# Designing a minibinder for a manganese transport protein

The target is a manganese transport protein from Verrucomicrobiota.

Target sequence: MYQKILVALDASASDQELLPAITQLATLMQSQLLLVHVADGWAARNFDQLKLAESEEMKQDLNYLETTAASLRSTSGLTVNIRLVLGEPPDQLLKVAAEENIDLIALASHGHRLIGDIIHGSTIDAVRHKATVPLFVVPPKRTP

Starting binder: QEELARFFDDDDDDDELVFYVDFGNADEVSDEEFEELAALVAAAFATDDEGLVFSGIFGNTRYIRVRRRRR

Co-folded model of the target and the binder:
Amino acid sequence: MYQKILVALDASASDQELLPAITQLATLMQSQLLLVHVADGWAARNFDQLKLAESEEMKQDLNYLETTAASLRSTSGLTVNIRLVLGEPPDQLLKVAAEENIDLIALASHGHRLIGDIIHGSTIDAVRHKATVPLFVVPPKRTP
Amino acid sequence: QEELARFFDDDDDDDELVFYVDFGNADEVSDEEFEELAALVAAAFATDDEGLVFSGIFGNTRYIRVRRRRR
């Protein structure tokens, strides 16, 4: 069955919907999880100011990934690894999936930063177009 | 694209989509692999007190869909 699952996290409320769902399935399969966050790569255009903000944001992102992985290991017993990458979310997710021999990609539909989501759900559409593995997708909760 | 949106917004006002699995461009997925994942999804989610509903294929693309029955 699926042995290694890429879980795309964006350090937002959508992660809270994605993680329990994919972890429950992964526990039955005894899959390994790779938690991946894609940090925005446009910081180079505003080097001086964004470099300081990027350093603090990168520390927060890495701490979030590590804390989340530790919690999952403790509650599920699964092997959980993390990766923080820089760039455009669809491109980086597909690149990591190929590099890590991922069998399944788990995403939330509205989980990326505003720049990446300007076109509403464009990350999932782009990943679906090129992915060679199934996608596990958690949509946003509907508002009443 | 918009066909997928209709797939998930359609039908019962009482149901909420929890997640789906899209096998679209994964043409290498065998019938056995699809059925095995569907069985695992059903085992993990279909027996919830919240009235989860499992559903399968949509159009020419295979999907696994889990919905929660809303009050």

Every structure and outcome here is computed, and no experiment backs any of them.

## The first strand and second helix

Do L17->P and L40->R weaken the binder, given that L17 rests on target P139 and L40 on target M29? Yes, predicted binding is far weaker. The variant cannot be placed reliably on the target, so there are no contacts to tell us why.

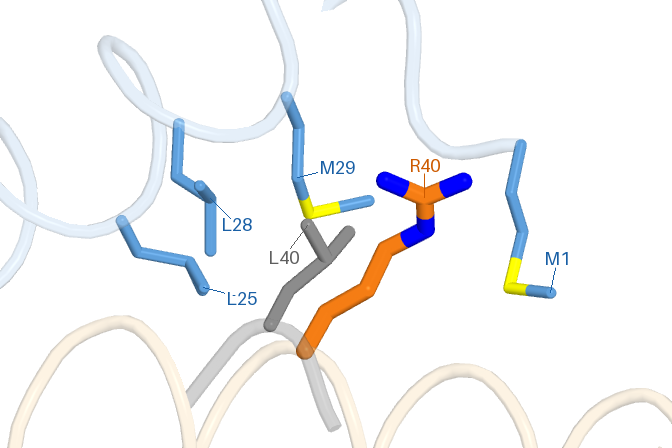
L40->R near target M1, L25, L28 and M29, with the old side chain gray, the new one orange and target residues blue. Here and below, any dashes link polar atoms that lie close in one sampled model; the description keeps to bonds found in a majority of the models.

Binder F19 lies against target F136 and V138, while Y20 pairs backbone to backbone with target V137. Is affinity gained or lost with F19->W and Y20->F? A great deal is lost in the prediction, and no dependable complex emerges. Tryptophan may crowd the paired strands, though the missing tyrosine hydroxyl could also matter.

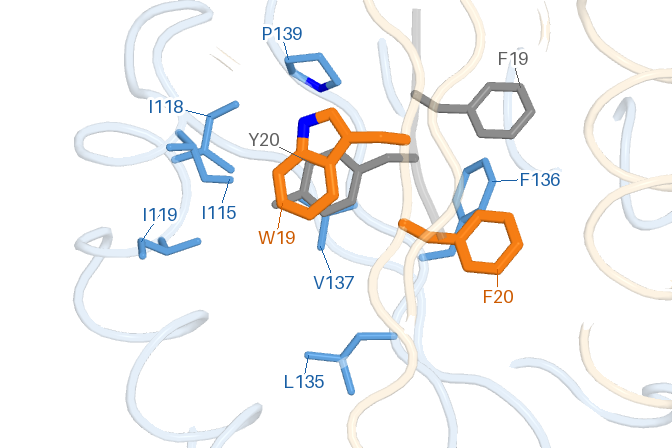
F19->W and Y20->F with target I118, F136, V137 and P139.

Could F23->R, L37->I, A43->I and F45->M boost binding? On the target, F23 meets P134, L37 meets M1, Y2 and L25, A43 grazes L28, and F45 meets A21 and Q24. No, predicted binding falls sharply, leaving the arrangement uncertain. Giving up two aromatic rings plausibly costs hydrophobic contact, but this step isolates no replacement.

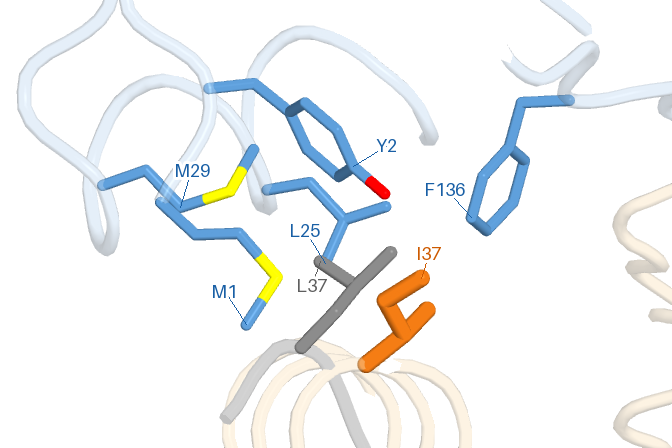
L37->I among target M1, Y2, L25, M29 and F136.

Do Y20->F, D22->N, G24->Y and L40->N make a weaker binder? Y20 and D22 pair with target V137 and L135, D22 also forms a salt bridge with target R128, G24 skims that arginine, and L40 covers target M29. Yes, the model makes it much weaker and finds no convincing fit. Neutral asparagine cannot keep a salt bridge, which is one possible cause among several.

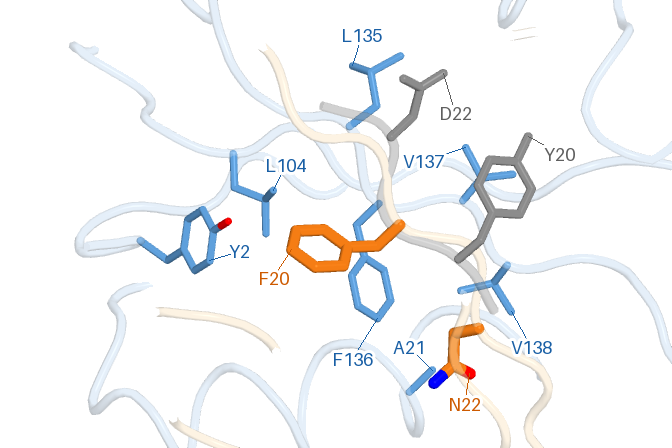
Y20->F and D22->N with target L135, F136, V137 and V138.

Binder V21 sits against target F136, E28 brushes target T132, and E33 hydrogen-bonds to target Y2. Do V21->Q, E28->D and E33->D gain or lose affinity? They are predicted to lose it heavily, with no trustworthy placement. Glutamine may suit the aromatic surface poorly, and a shorter acid may fall short of Y2.

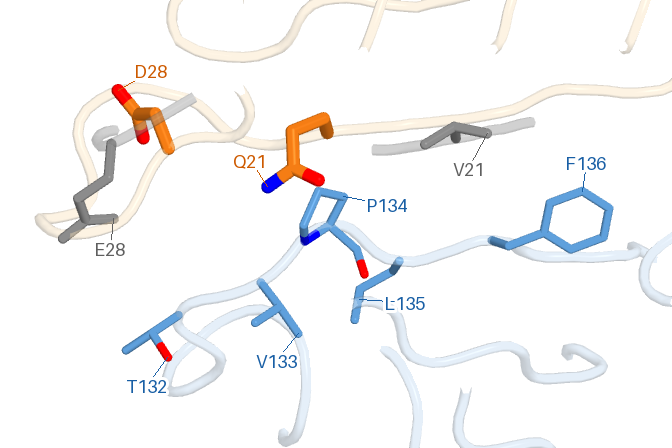
V21->Q and E28->D, laid onto the earlier design's pose, beside target T132, P134 and F136.

Could V18->I and F45->H strengthen binding, where V18 only skirts target V138 and P139 and F45 leans on target A21 and Q24? No, computed binding drops. I18 stays peripheral, and binder Y20 picks up target I115. H45 hydrogen-bonds to Q24 but gives up the packing, which suggests that a polar bond is a poor exchange for phenylalanine's nonpolar contact here.

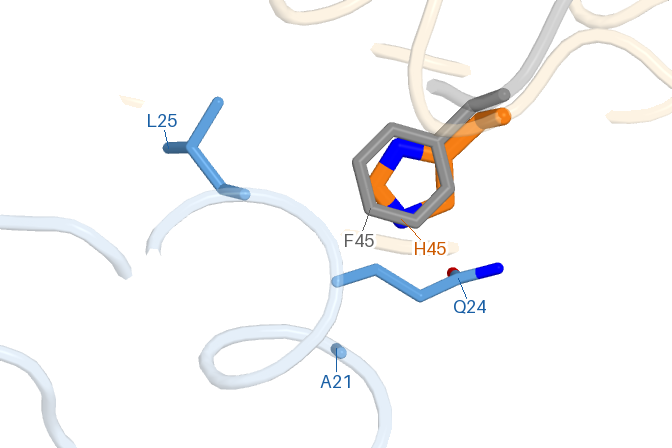
F45->H beside target A21, Q24 and L25.

## The first helix and the contacts around it

Do F8->L, D22->E and E36->R weaken binding? F8 has no lasting partner, D22 holds target R128 and the L135 backbone, and E36 touches target M1. No, predicted binding is stronger, and this becomes the best design so far.

L8 reaches target I119, R36 stays on M1, and E22 keeps the salt bridge and backbone bond while also lying against L135. Binder L17 gains target I118, and Y20 hydrogen-bonds to the I118 backbone and to R128, which binder Y63 releases. Adding contact while keeping the acid probably helps, though the three replacements share the credit.

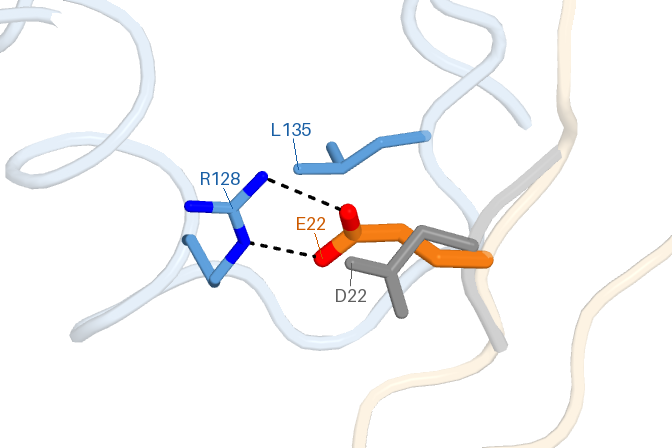
D22->E with target R128 and L135.

Binder D12 makes no regular contact, while A44 touches target L28 and bonds through its backbone to target Q24. Do D12->I and A44->M gain or lose affinity against the best design so far? Predicted affinity falls steeply, and the binder has no clear position. A long side chain may not fit where alanine sits so close to the target helix.

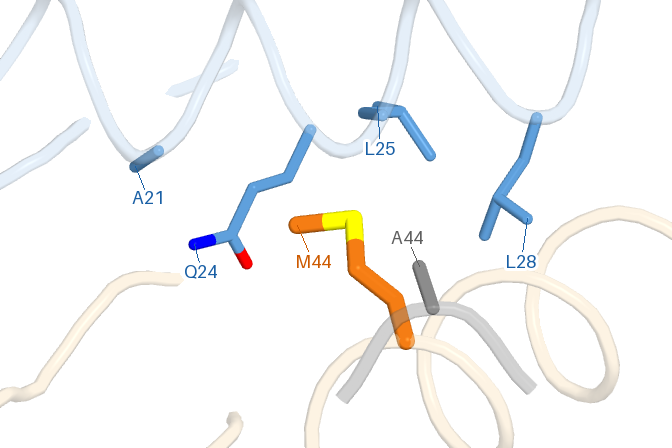
A44->M facing target A21, Q24, L25 and L28.

Could L8->F, D13->Q and A44->L improve binding, with L8 on target I119, D13 free, and A44 against target Q24 and L28? No, modelled binding declines. F8 merely grazes target L114, Q13 stays free, and L44 meets Q24, L25 and L28 without the backbone bond.

The binder shifts: its F58 and T61 reach target I118, while L17 loses I118 and Y20 loses its bonds to I118 and R128. Bulk at position 44 may be pushing the partners out of alignment.

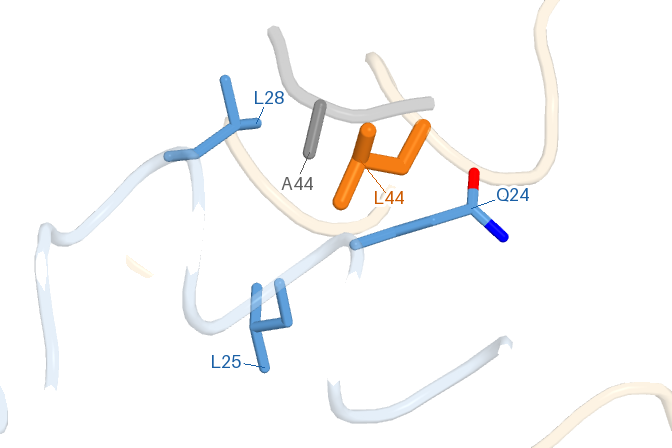
A44->L facing target Q24, L25 and L28.

## Along the strand and across to the helices

Do L17->P and F19->A weaken the binder, when L17 touches target I118 and P139 and F19 covers target F136 and V138? No, predicted binding improves, and both replacements are carried forward.

P17 keeps P139 and A19 keeps F136. Binder Y20 leaves I118 and V21 loosens from F136, but D9 now hydrogen-bonds to target S109, D11 reaches target R142, and F45 reaches F136. Removing the ring at 19 may let the binder settle differently around F136, so a smaller side chain need not mean a poorer interface.

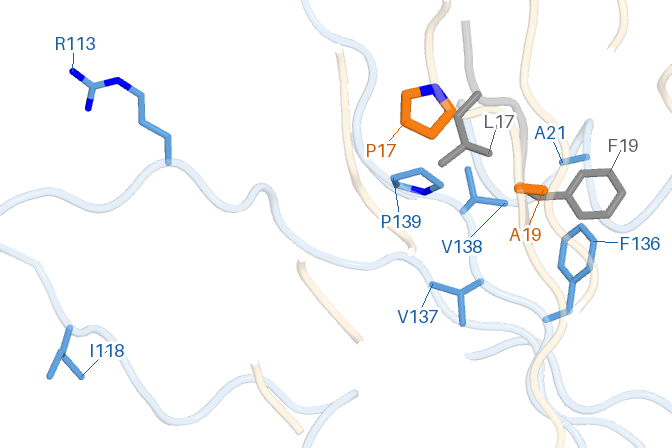
F19->A and L17->P with target I118, F136, V138 and P139.

Binder L40 now spans target M1 and M29, and A43 just reaches target L28. Is affinity gained or lost with L40->R and A43->E? It is lost, according to the prediction. R40 keeps only M29, while E43 lies against L28. Binder V21, E33 and V41 add packing, but the bonds from D9 to target S109 and from Y20 to target R128 disappear. Those distant losses may matter more than the local changes.

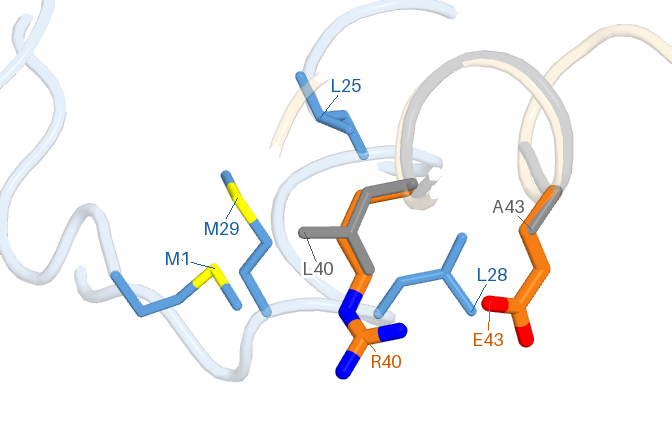
L40->R and A43->E near target M1, L25, L28 and M29.

Could Q1->M and V18->W boost binding, given that Q1 only brushes target R128 and H129, and V18 target V138 and P139? No, they likely reduce it in the model. Methionine settles against R128 and H129, tryptophan remains marginal, and binder V21 and V41 gain contact. Binder E2 comes near target D125, a like charge, but the contacts do not clearly explain the decline.

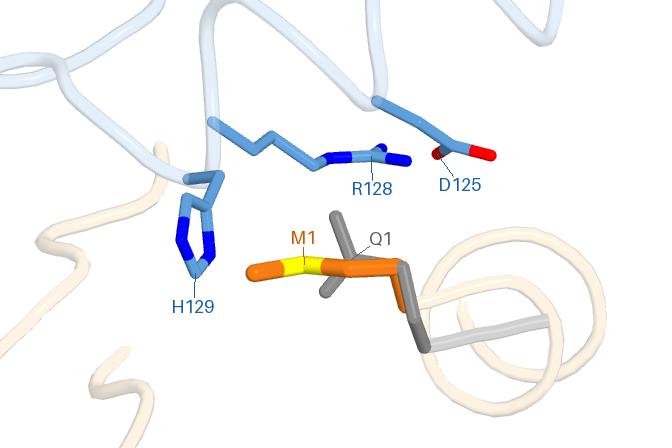
Q1->M beside target D125, R128 and H129.

Do D9->S, A19->I, Y20->V and F45->D weaken binding? On the target, D9 bonds to S109, A19 touches F136, Y20 bonds to R128 and lies along V137 and P139, and F45 nestles among A21, Q24, L25 and F136. Yes, predicted binding is far weaker, with no credible complex. Valine cannot make tyrosine's side-chain bond, and aspartate puts a charge into a largely nonpolar patch; either could be costly.

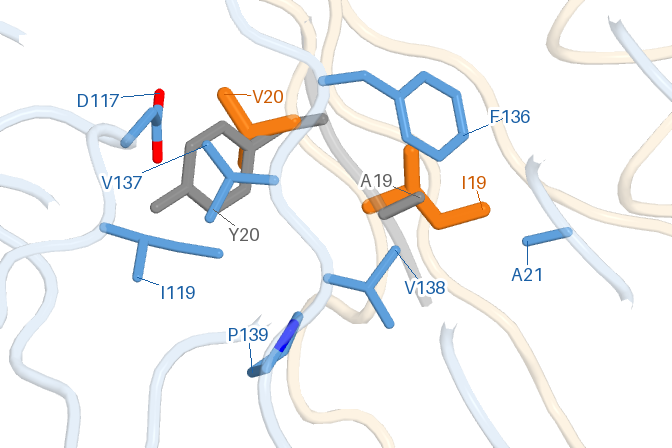
Y20->V and A19->I with target F136, V137, V138 and P139.

Do E2->D, V18->L, A43->E and R67->L gain or lose affinity? E2 and R67 have no lasting partners, V18 skims target V138 and P139, and A43 skims target L28. They gain predicted affinity, and all four enter the best design so far.

E43 rests against L28 and binder V41 against target L25, so the helix may be better seated. Yet both contacts also appeared with L40->R and A43->E, so they cannot be the whole explanation. L18 stays marginal, L67 remains off the target, and D2 sits near the like charge of target D125.

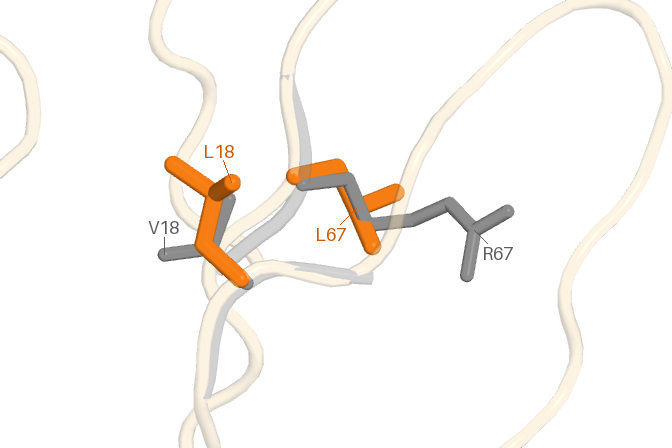
V18->L and R67->L, with no target residue close enough to be drawn.

## The aromatic contacts and the helix face

Could Y20->L, V21->I, R36->Y and F45->Y raise affinity? On the target, Y20 engages R128, V137 and P139, V21 touches F136, R36 touches M1, and F45 touches A21 and F136. No, computed affinity drops a long way.

I21 keeps F136, Y36 adds target Y2, and Y45 bonds to the A21 backbone while lying against Q24, L25 and F136. L20, however, retains only the backbone pairing. Binder D11 also loses its salt bridge to target R142, where D15 gains a backbone bond. The loss of tyrosine's side-chain contacts at 20 is a likely contributor.

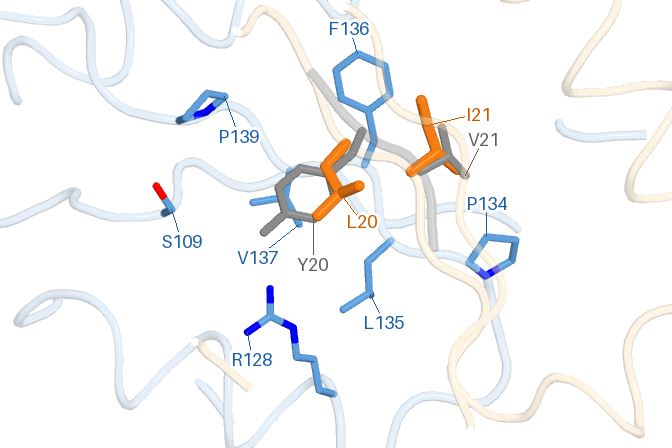
Y20->L and V21->I with target R128, F136, V137 and P139.

Do D9->A, L37->M and F54->T weaken binding, where D9 bonds to target S109 and touches P139 and P140, L37 meets target Y2, and F54 has no partner? Yes, the prediction is weaker. M37 adds target L25 and L104, and T54 stays free. But A9 only grazes P139, and binder Y20 lets go of target R128. Extra hydrophobic contact apparently fails to repay the lost hydrogen bonds.

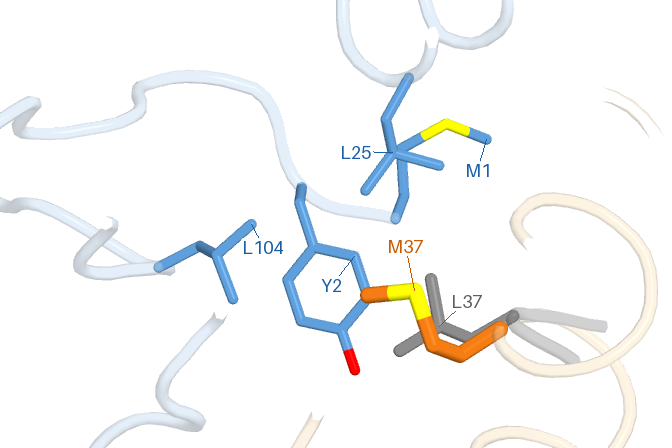
L37->M among target M1, Y2, L25 and L104.

Binder L40 lies across target M1 and M29, and E50 makes no regular contact. Do L40->R and E50->R gain or lose affinity? Neither: predicted affinity is about the same, and the best design so far stands. R40 trades M1 for target L28 and keeps M29, while R50 stays free. Binder E16 loses a salt bridge to target K141, and Y20 slips off target P139.

Arginine's long hydrocarbon stem can probably stand in for leucine here. Both replacements from the first step have now been tolerated in other settings, a reminder that their effects depend on the rest of the binder.

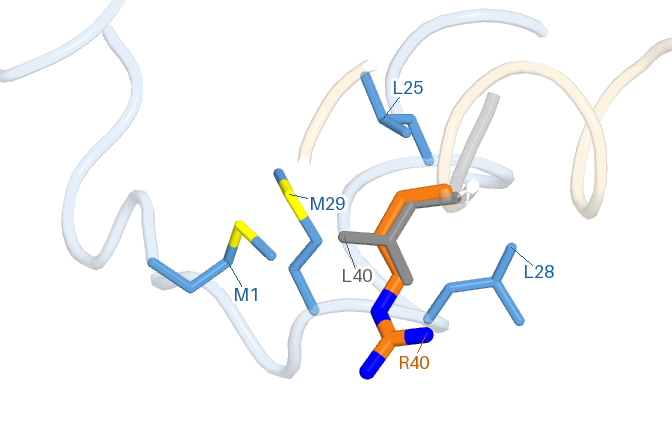
L40->R against target M1, L25, L28 and M29.

## What the target asks of a binder

The best design overall carries E2->D, F8->L, L17->P, V18->L, F19->A, D22->E, E36->R, A43->E and R67->L. It is predicted to bind far better than the start, with a confidently modelled interface.

Final binder: QDELARFLDDDDDDDEPLAYVEFGNADEVSDEEFERLAALVAEAFATDDEGLVFSGIFGNTRYIRVLRRRR

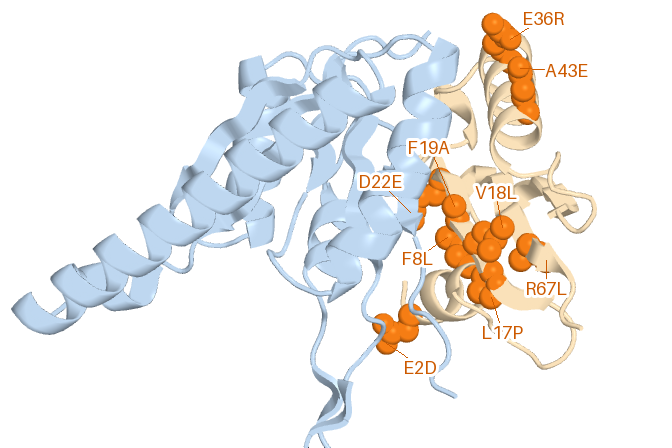
The final complex, with the target pale blue, the binder pale orange and side chains that differ from the start as orange spheres.

Every step changes several residues, so single-position preferences are inferences. The predictions favor a binder strand paired with target L135 and V137, carrying tyrosine at 20 and an acid at 22 to hold target R128. Around these, they favor proline at 17 against target P139, small alanine at 19 and valine at 21 against target F136, and phenylalanine at 23 against target P134. Aspartate at binder position 9 bonds to target S109, while acids at 11, 13 and 16 complement target K141 and R142.

On the binder's second helix, the predictions favor E33 bonding to target Y2, and hydrocarbon contact from positions 36, 37, 40, 41 and 43 with target M1, Y2, L25, L28 and M29. Long charged side chains can supply that contact at 36, 40 and 43. Position 44 does best as alanine, and 45 as phenylalanine against target A21 and F136.

They disfavor bulk at binder positions 19 and 44, polar groups at 45, and replacements that sacrifice the side-chain bonds of D9, Y20 or E22, even when more packing appears elsewhere.